Researcher: The target is an ImmA/IrrE family metallo-endopeptidase from Lactococcus lactis.

Target sequence: MSLISELTIQLNARIIYFDKEFHNLYRDGMMQTFLEQNYIFISNDNSEIQTENILLHEIGHVYHNHRHVDLHSWGWNNRQEAEANKYMIEQRADQWLAQYDWEPEKIDYEAFLNYFELDHCYYRLAEKVFEDINNYNHLGAYEL

Starting minibinder: MTDQEKLDIIFDQVNDFLRALPGMTPAETRATIERLRRAAEAGAAATDDEDIRIKYFFAIAVLLSRL

Computed backbone of the complex, before any changes:
Amino acid sequence: MSLISELTIQLNARIIYFDKEFHNLYRDGMMQTFLEQNYIFISNDNSEIQTENILLHEIGHVYHNHRHVDLHSWGWNNRQEAEANKYMIEQRADQWLAQYDWEPEKIDYEAFLNYFELDHCYYRLAEKVFEDINNYNHLGAYEL
Amino acid sequence: MTDQEKLDIIFDQVNDFLRALPGMTPAETRATIERLRRAAEAGAAATDDEDIRIKYFFAIAVLLSRL
């Protein structure tokens, strides 16, 4: 069972794909709740890795219990988006580290970003996430 | 009535349908889905607000997932 499948089950979420071009829509993903069921809507025109990045971002909103299905929320919406992006990067960082089983002396952040098809704008967030993982492992490794 | 108020009515109707669904026959389910889908499509066509329109499409997707 994939990580995405496990997380969607844990968070009681369903994934629905849509055709962005057919509906003339500009968004790649969004979440919305109907009768306590979380739905993650994602466009069907992305690579497998990009699709997973978008799903992890939207799952981040569910994980943080964001109520921001209101697309007009500007100030705190930016904070919620940053939390969802951080959640996605954290999940990908865990996958990266599990793949190599160490850490290493050094993280190649460009290789990490390229591998997961992530924009370079995530570079500093990735540095922070990997630094936090390293500090956590140093101080309380059994809690992972 | 504002576009948001119209959308809220459709969302309420979708939630009412989902709540009633366990006690519905397949024929009743299909008929209700078709009626609500048509209402949501009409709402989506009538609004100039892209964010409202996309939420109508989400409601339609939820309805169709129950066929």

Modeller: Every structure and binding outcome here is computed, not measured.

Researcher: In the first trial, is binding better with leucine in place of the binder's Ile54, or not?

Modeller: Not better; it is predicted to be about unchanged. The starting binder has no reliable placement on the target. Leu54, in the binder's third helix, settles against target Leu25 and Arg27, but that brings no advantage, so the start remains the working design.

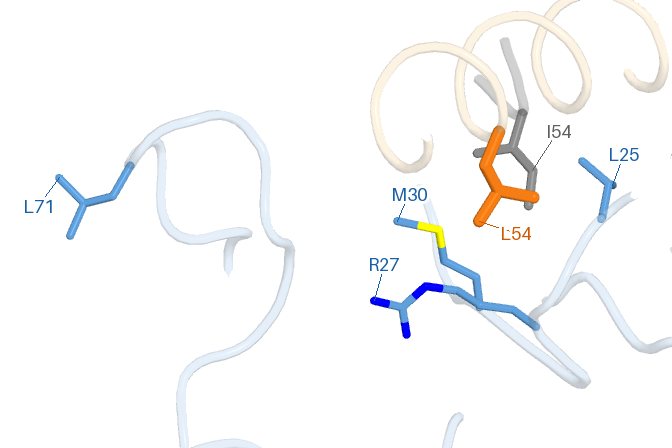
Leucine in place of Ile54 near target Leu25, Arg27, Met30 and Leu71, with the old side chain gray, the new one orange and target residues blue. Only one of the repeated predictions is pictured each time, with dashes for its possible hydrogen bonds; the text goes by what most predictions agree on, which may be fewer bonds.

Researcher: Briefly, what does tryptophan in place of Val14, together with valine in place of Phe58, do to binding?

Modeller: Impairs it, by prediction. The pair adds bulk to the first helix and removes some from the third. The binder's position is uncertain before and after, so contacts can't tell us which substitution is responsible.

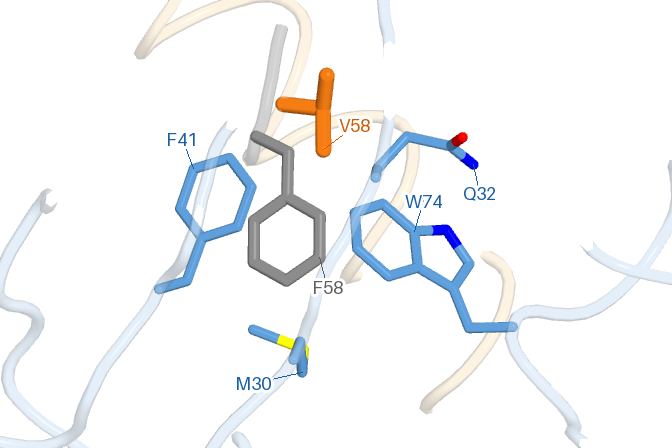
Valine in place of Phe58, with target Met30, Gln32, Phe41 and Trp74.

Researcher: What verdict would you give threonine in place of Phe57?

Modeller: Neutral; predicted binding is flat. Trading this third-helix aromatic ring for a small polar side chain still leaves the binder without a dependable docking position.

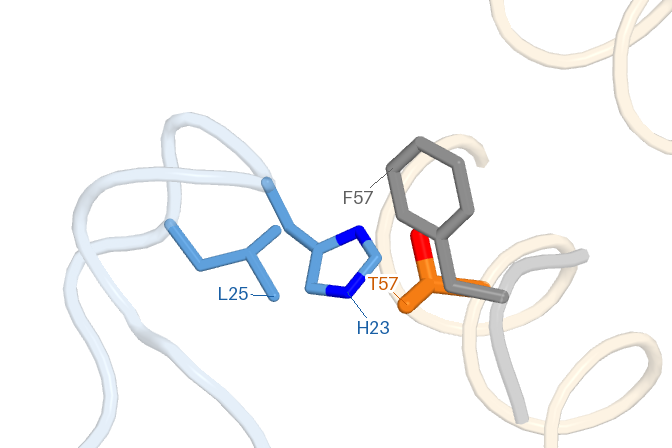
Threonine in place of Phe57, with target His23 and Leu25.

Researcher: Where does the variant with isoleucine in place of Phe58 stand relative to the working design?

Modeller: About level with it in the predictions. The binder now finds a seat, with Ile58 against Met30, Gln32 and Phe41 on the target's strands. A branched hydrocarbon suits that largely nonpolar patch, but without a gain we keep the starting sequence.

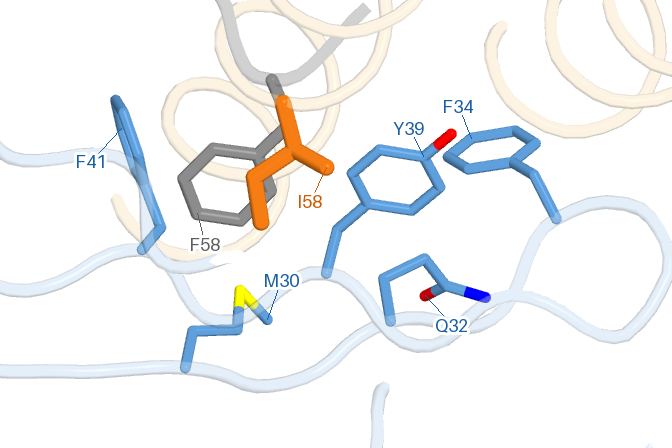
Isoleucine in place of Phe58, with target Met30, Gln32, Phe34, Tyr39 and Phe41.

Researcher: Tell me whether tyrosine in place of Val62 leaves binding better or worse.

Modeller: Worse, as modelled. It puts a large ring with a hydroxyl where the third helix has a compact nonpolar group. Neither version docks convincingly, so there are no contacts to explain the decline.

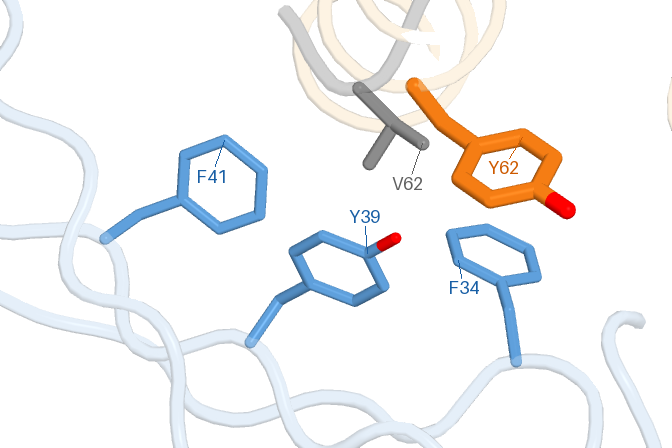
Tyrosine in place of Val62, with target Phe34, Tyr39 and Phe41.

Researcher: Should I expect isoleucine in place of Asp51 to boost binding?

Modeller: No, expect essentially no change. Replacing a negative charge with a hydrophobic group early in the third helix leaves the binder's placement unresolved.

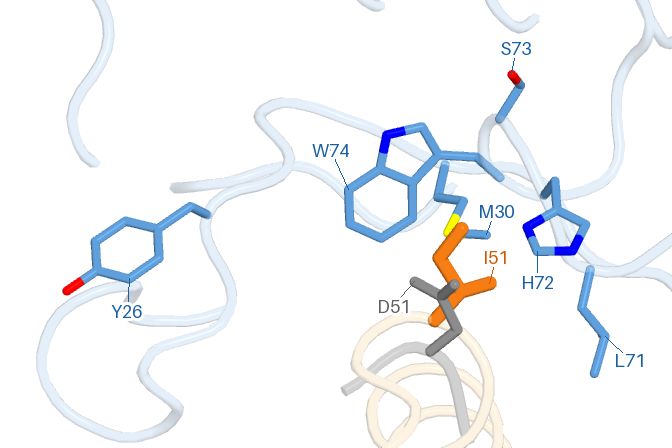
Isoleucine in place of Asp51, with target Tyr26, Met30, Leu71, His72, Ser73 and Trp74.

Researcher: Is binding better with isoleucine in place of Val62, or not?

Modeller: It's predicted to be worse, although isoleucine is only one carbon larger and similarly branched. The position may tolerate little extra bulk, but I have no trustworthy complex to check that against.

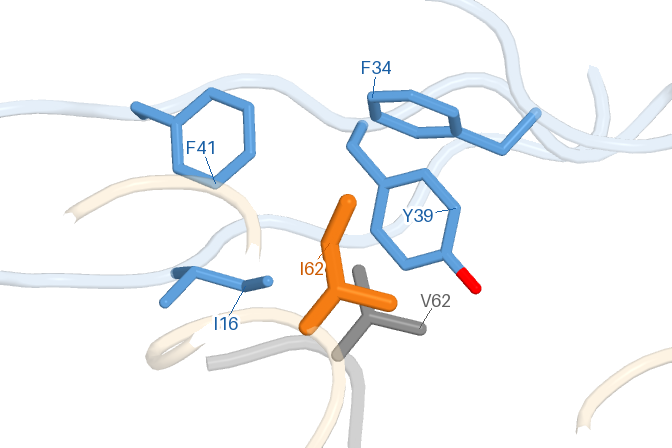
Isoleucine in place of Val62, with target Ile16, Phe34, Tyr39 and Phe41.

Researcher: And aspartate in place of Val62: what does that do to binding?

Modeller: Impairs it in the model, again with no settled placement. Aspartate is small but charged. Taken with tyrosine and isoleucine, it suggests that position 62 needs to be both compact and nonpolar.

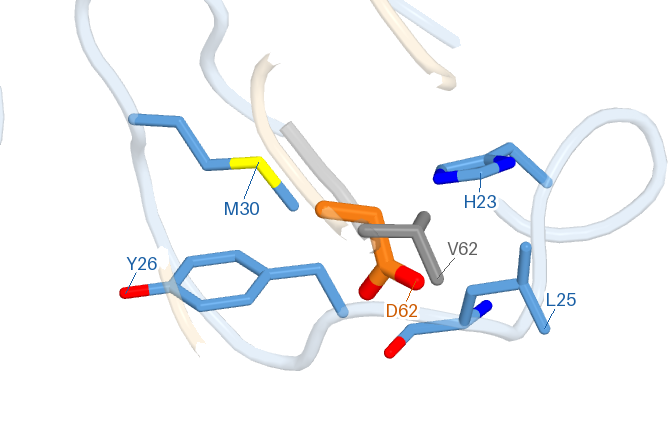
Aspartate in place of Val62, with the old binder laid onto the new pose, near target His23, Leu25, Tyr26 and Met30.

Researcher: What verdict would you give asparagine in place of Phe57 plus phenylalanine in place of Arg66?

Modeller: Very favourable; predicted binding goes up by a large margin, and the binder now has a well-defined position. Asn57 lies against the target loop residues Leu25 and Tyr26 and hydrogen-bonds to the Leu25 backbone. Phe66, at the end of the same helix, rests against target Arg14 and Tyr39.

An amide suits exposed backbone, and an aromatic ring is a good partner for arginine and tyrosine, whereas the old Arg66 might be repelled by target Arg14. Neither substitution is tested alone, so the credit belongs to the pair. This becomes the working design.

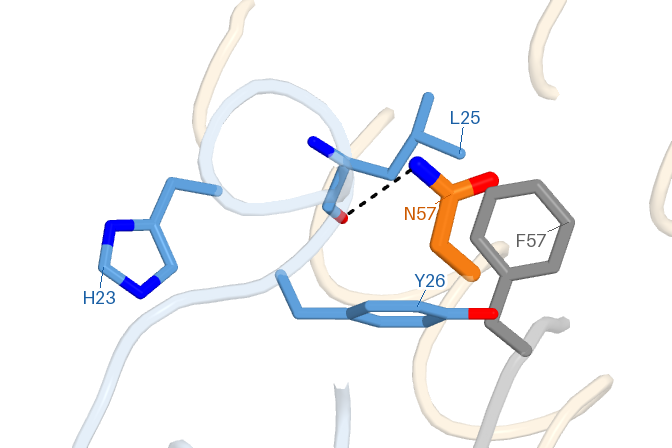
Asparagine in place of Phe57, with target His23, Leu25 and Tyr26.

Researcher: Where does glycine in place of Ala61 stand against that design?

Modeller: Roughly level in predicted binding. Ala61, in the third helix, touches target Tyr26 and Phe41; Gly61 instead makes a backbone hydrogen bond to Tyr26. The binder's Asn57 backbone also bonds to Tyr26, and its Ser65 reaches target Ile16.

However, Asn57 loses its bond to target Leu25, binder Asn15 leaves target Phe34, and binder Asp51 loses a salt bridge with target Arg27. Gains and losses may cancel, and the working design keeps alanine.

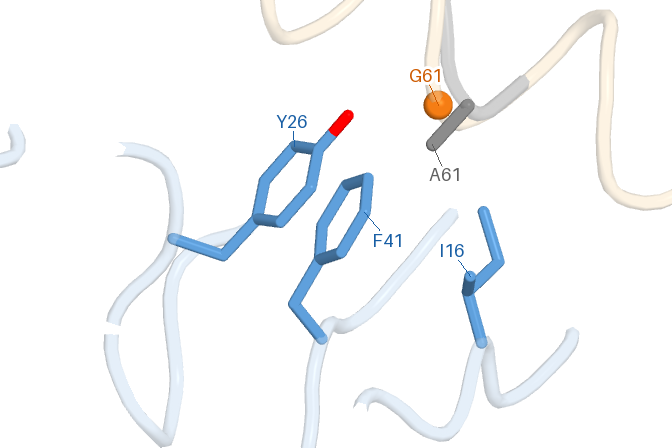
Glycine in place of Ala61, with target Ile16, Tyr26 and Phe41.

Researcher: Tell me whether isoleucine in place of Phe58 leaves the current working design binding better or worse.

Modeller: Better, the predictions say. Phe58 spreads across target Met30, Met31, Gln32, Phe34, Tyr39 and Phe41, while Ile58 confines itself to Met30, Gln32 and Phe41. The binder's Asn57 gains a backbone hydrogen bond to target Tyr26, although Asp51 and Ile54 part from target Arg27, and Asn15 from target Phe34.

Perhaps the smaller side chain lets the helix sit more comfortably despite touching less. It makes no difference in the starting sequence, so its value depends on the surrounding substitutions. Ile58 joins the working design.

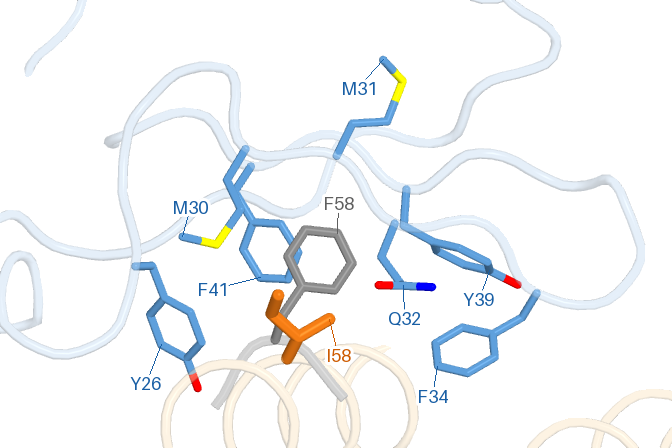
Isoleucine in place of Phe58, with target Tyr26, Met30, Met31, Gln32, Phe34, Tyr39 and Phe41.

Researcher: Should I expect tryptophan in place of Leu18 to boost binding?

Modeller: No, expect a steep decline. Leu18, in the first helix, nestles against target Phe34 and Leu35. With tryptophan, the binder can no longer be placed reliably. The double ring is probably too large for that hydrophobic spot, so leucine stays.

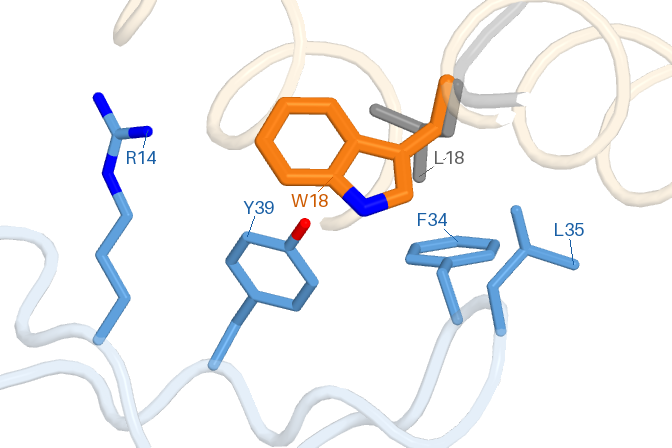
Tryptophan in place of Leu18, laid onto the earlier design's pose, with target Arg14, Phe34, Leu35 and Tyr39.

Researcher: Is binding better with lysine in place of Arg19 and threonine in place of Val62, or not?

Modeller: It's worse in the model. Lys19, in the first helix, touches target Leu35 as arginine does, and Thr62 keeps valine's contacts with target Phe34 and Tyr39. Elsewhere, binder Ser65 gains target Ile16, but Asn57 and Ala61 both lose target Tyr26, including the Asn57 hydrogen bond.

A hydroxyl among aromatic rings may be costly, which fits the other results at position 62, but I can't separate that from the lysine. Neither is kept.

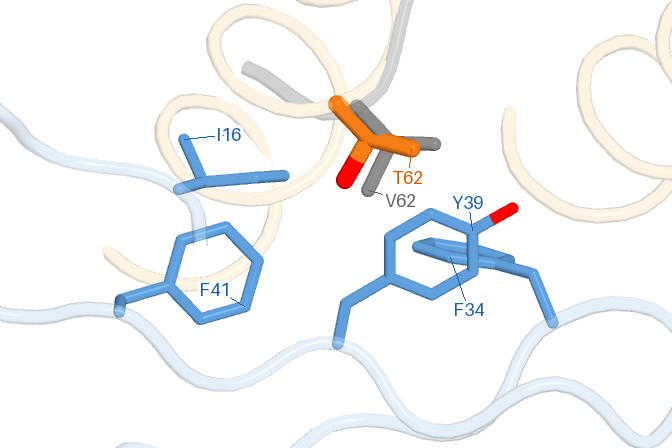
Threonine in place of Val62, with target Ile16, Phe34, Tyr39 and Phe41.

Researcher: Briefly, how do phenylalanine in place of Leu18 and glutamate in place of Asp51 affect binding?

Modeller: They impair predicted binding severely. Phe18 keeps target Phe34 but trades Leu35 for Tyr39. Asp51 rests against target His72, whereas the longer Glu51 only grazes His72 and Trp74. Binder Ile58 picks up target Trp74, and Asn57 loses its packing against target Tyr26.

As with tryptophan, a ring at position 18 may fit poorly, though the glutamate could contribute too. The working design stands.

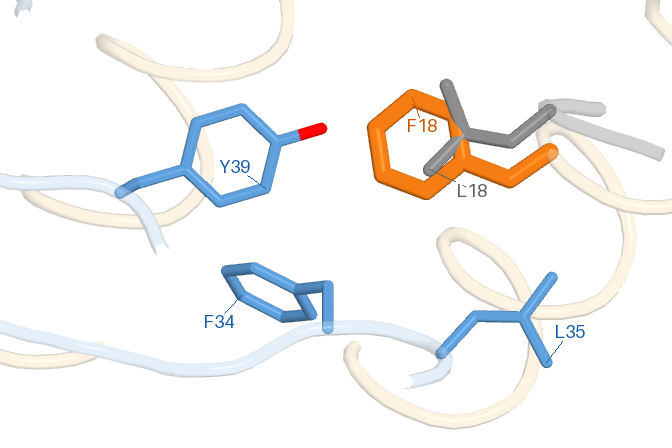
Phenylalanine in place of Leu18, with target Phe34, Leu35 and Tyr39.

Researcher: What verdict would you give glutamate in place of Ile54 with phenylalanine in place of Ala61?

Modeller: Unfavourable; computed binding goes down. Ile54 touches target Met30, while Glu54 also reaches Leu25, Tyr26, Arg27 and Trp74, with hydrogen bonds to the Tyr26 and Arg27 backbone and a salt bridge to Arg27. Binder Glu50 and Asp51 gain contacts too. Phe61 keeps target Phe41 but exchanges Tyr26 for Ile16 and His23.

Meanwhile, the binder's Asn57 and Ser65 lose their backbone hydrogen bonds to target Tyr26 and Arg14 respectively. The ring may wedge the helix away, or burying glutamate may be costly. The added contacts don't compensate, and both substitutions are dropped.

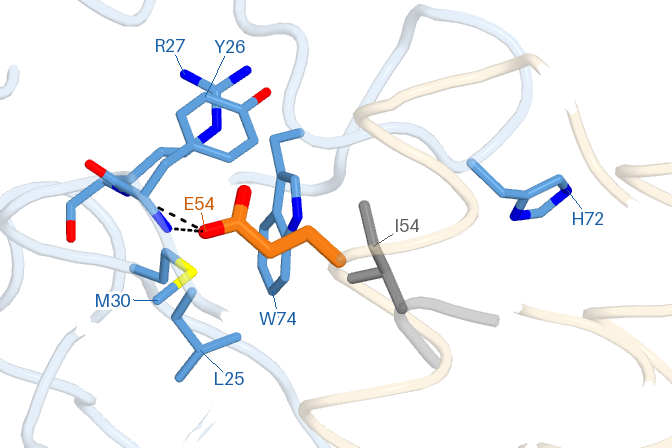
Glutamate in place of Ile54, with target Leu25, Tyr26, Arg27, Met30, His72 and Trp74.

Researcher: Where does the variant with leucine in place of Val14 and methionine in place of Arg19 stand?

Modeller: Far behind the working design, by prediction. Val14 touches target Phe34 and Arg19 touches target Leu35, but with both replaced the binder has no credible placement. Leucine might crowd the first helix's contact, or arginine might be needed; this trial can't distinguish them. Both original residues stay.

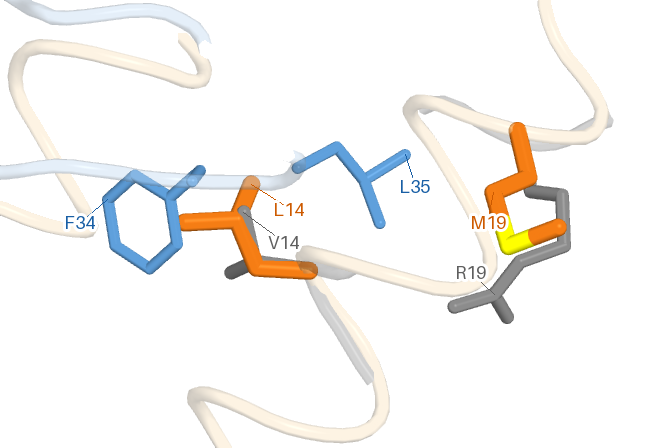
Methionine in place of Arg19 and leucine in place of Val14, laid onto the earlier design's pose, with target Phe34 and Leu35.

Researcher: Tell me whether glycine in place of Ala61 leaves binding better or worse, now that Ile58 is present.

Modeller: Better, as computed. Again, alanine's contacts with target Tyr26 and Phe41 give way to a backbone hydrogen bond to Tyr26. Binder Val62 gains target Phe41 and Ser65 gains target Ile16, while Asn57 loses its packing against Tyr26.

Glycine usually destabilizes a helix, but here removing the methyl may allow a closer approach. The same substitution is neutral alongside Phe58, so the benefit seems to need the smaller residue one turn away. Gly61 enters the working design.

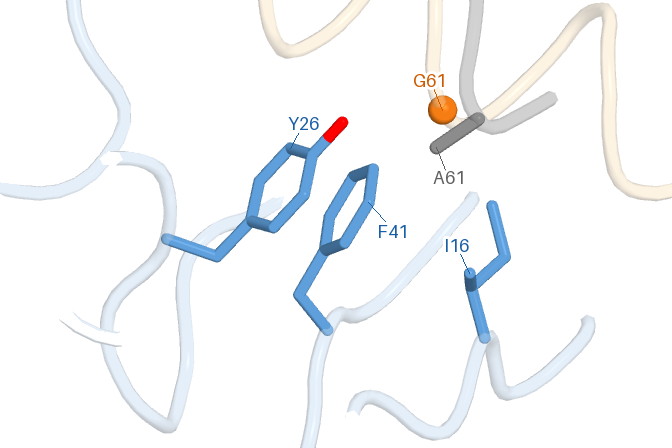
Glycine in place of Ala61, with target Ile16, Tyr26 and Phe41.

Researcher: Should I expect alanine in place of Ser65 and tryptophan in place of Phe66 to boost binding?

Modeller: No, expect little or no change. Ala65 keeps the backbone hydrogen bond to target Arg14 and the contact with target Ile16, but lacks serine's side-chain bond to Arg14. Trp66 still lies against Arg14 and hydrogen-bonds to target Tyr39, where phenylalanine simply packs. Binder Lys55 loses its bond to the backbone of target Leu71. These exchanges may balance, and the working design is unchanged.

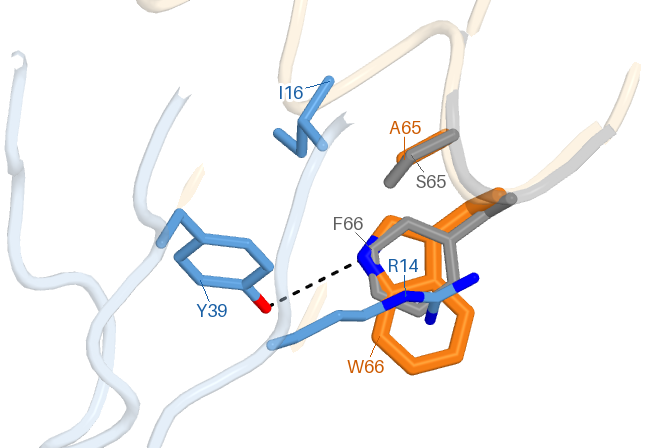
Alanine in place of Ser65 and tryptophan in place of Phe66, with target Arg14, Ile16 and Tyr39.

Researcher: Which design is best overall?

Modeller: The one carrying Asn57, Ile58, Gly61 and Phe66. It has a confidently modelled interface and is predicted to bind far better than the start.

Final sequence: MTDQEKLDIIFDQVNDFLRALPGMTPAETRATIERLRRAAEAGAAATDDEDIRIKYNIAIGVLLSFL

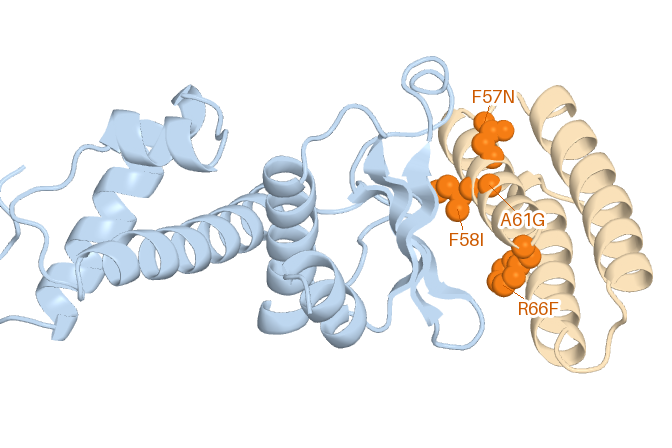
The whole final complex, with the target pale blue, the binder pale orange and side chains that differ from the start as orange spheres.

Researcher: What does this target want from a binder?

Modeller: The predictions favour a helix lying close against the target's strands, with compact side chains in the middle. On the binder, that means Ile58 against target Met30, Gln32 and Phe41, and Val62 against target Ile16, Phe34, Tyr39 and Phe41. Asn57 and Gly61 offer backbone hydrogen bonds to target Tyr26. At the helix's end, a small residue at 65 bonds to target Arg14, and an aromatic at 66 meets target Arg14 and Tyr39.

The first helix covers target Phe34 and Leu35, where the predictions favour keeping the binder's Val14, Leu18 and Arg19. They disfavour aromatic rings at binder position 18, larger or polar residues at 62 and, less certainly, bulk at 61. Above all, they favour a close fit over added contacts, and a substitution that is neutral in one sequence can help once its neighbours change.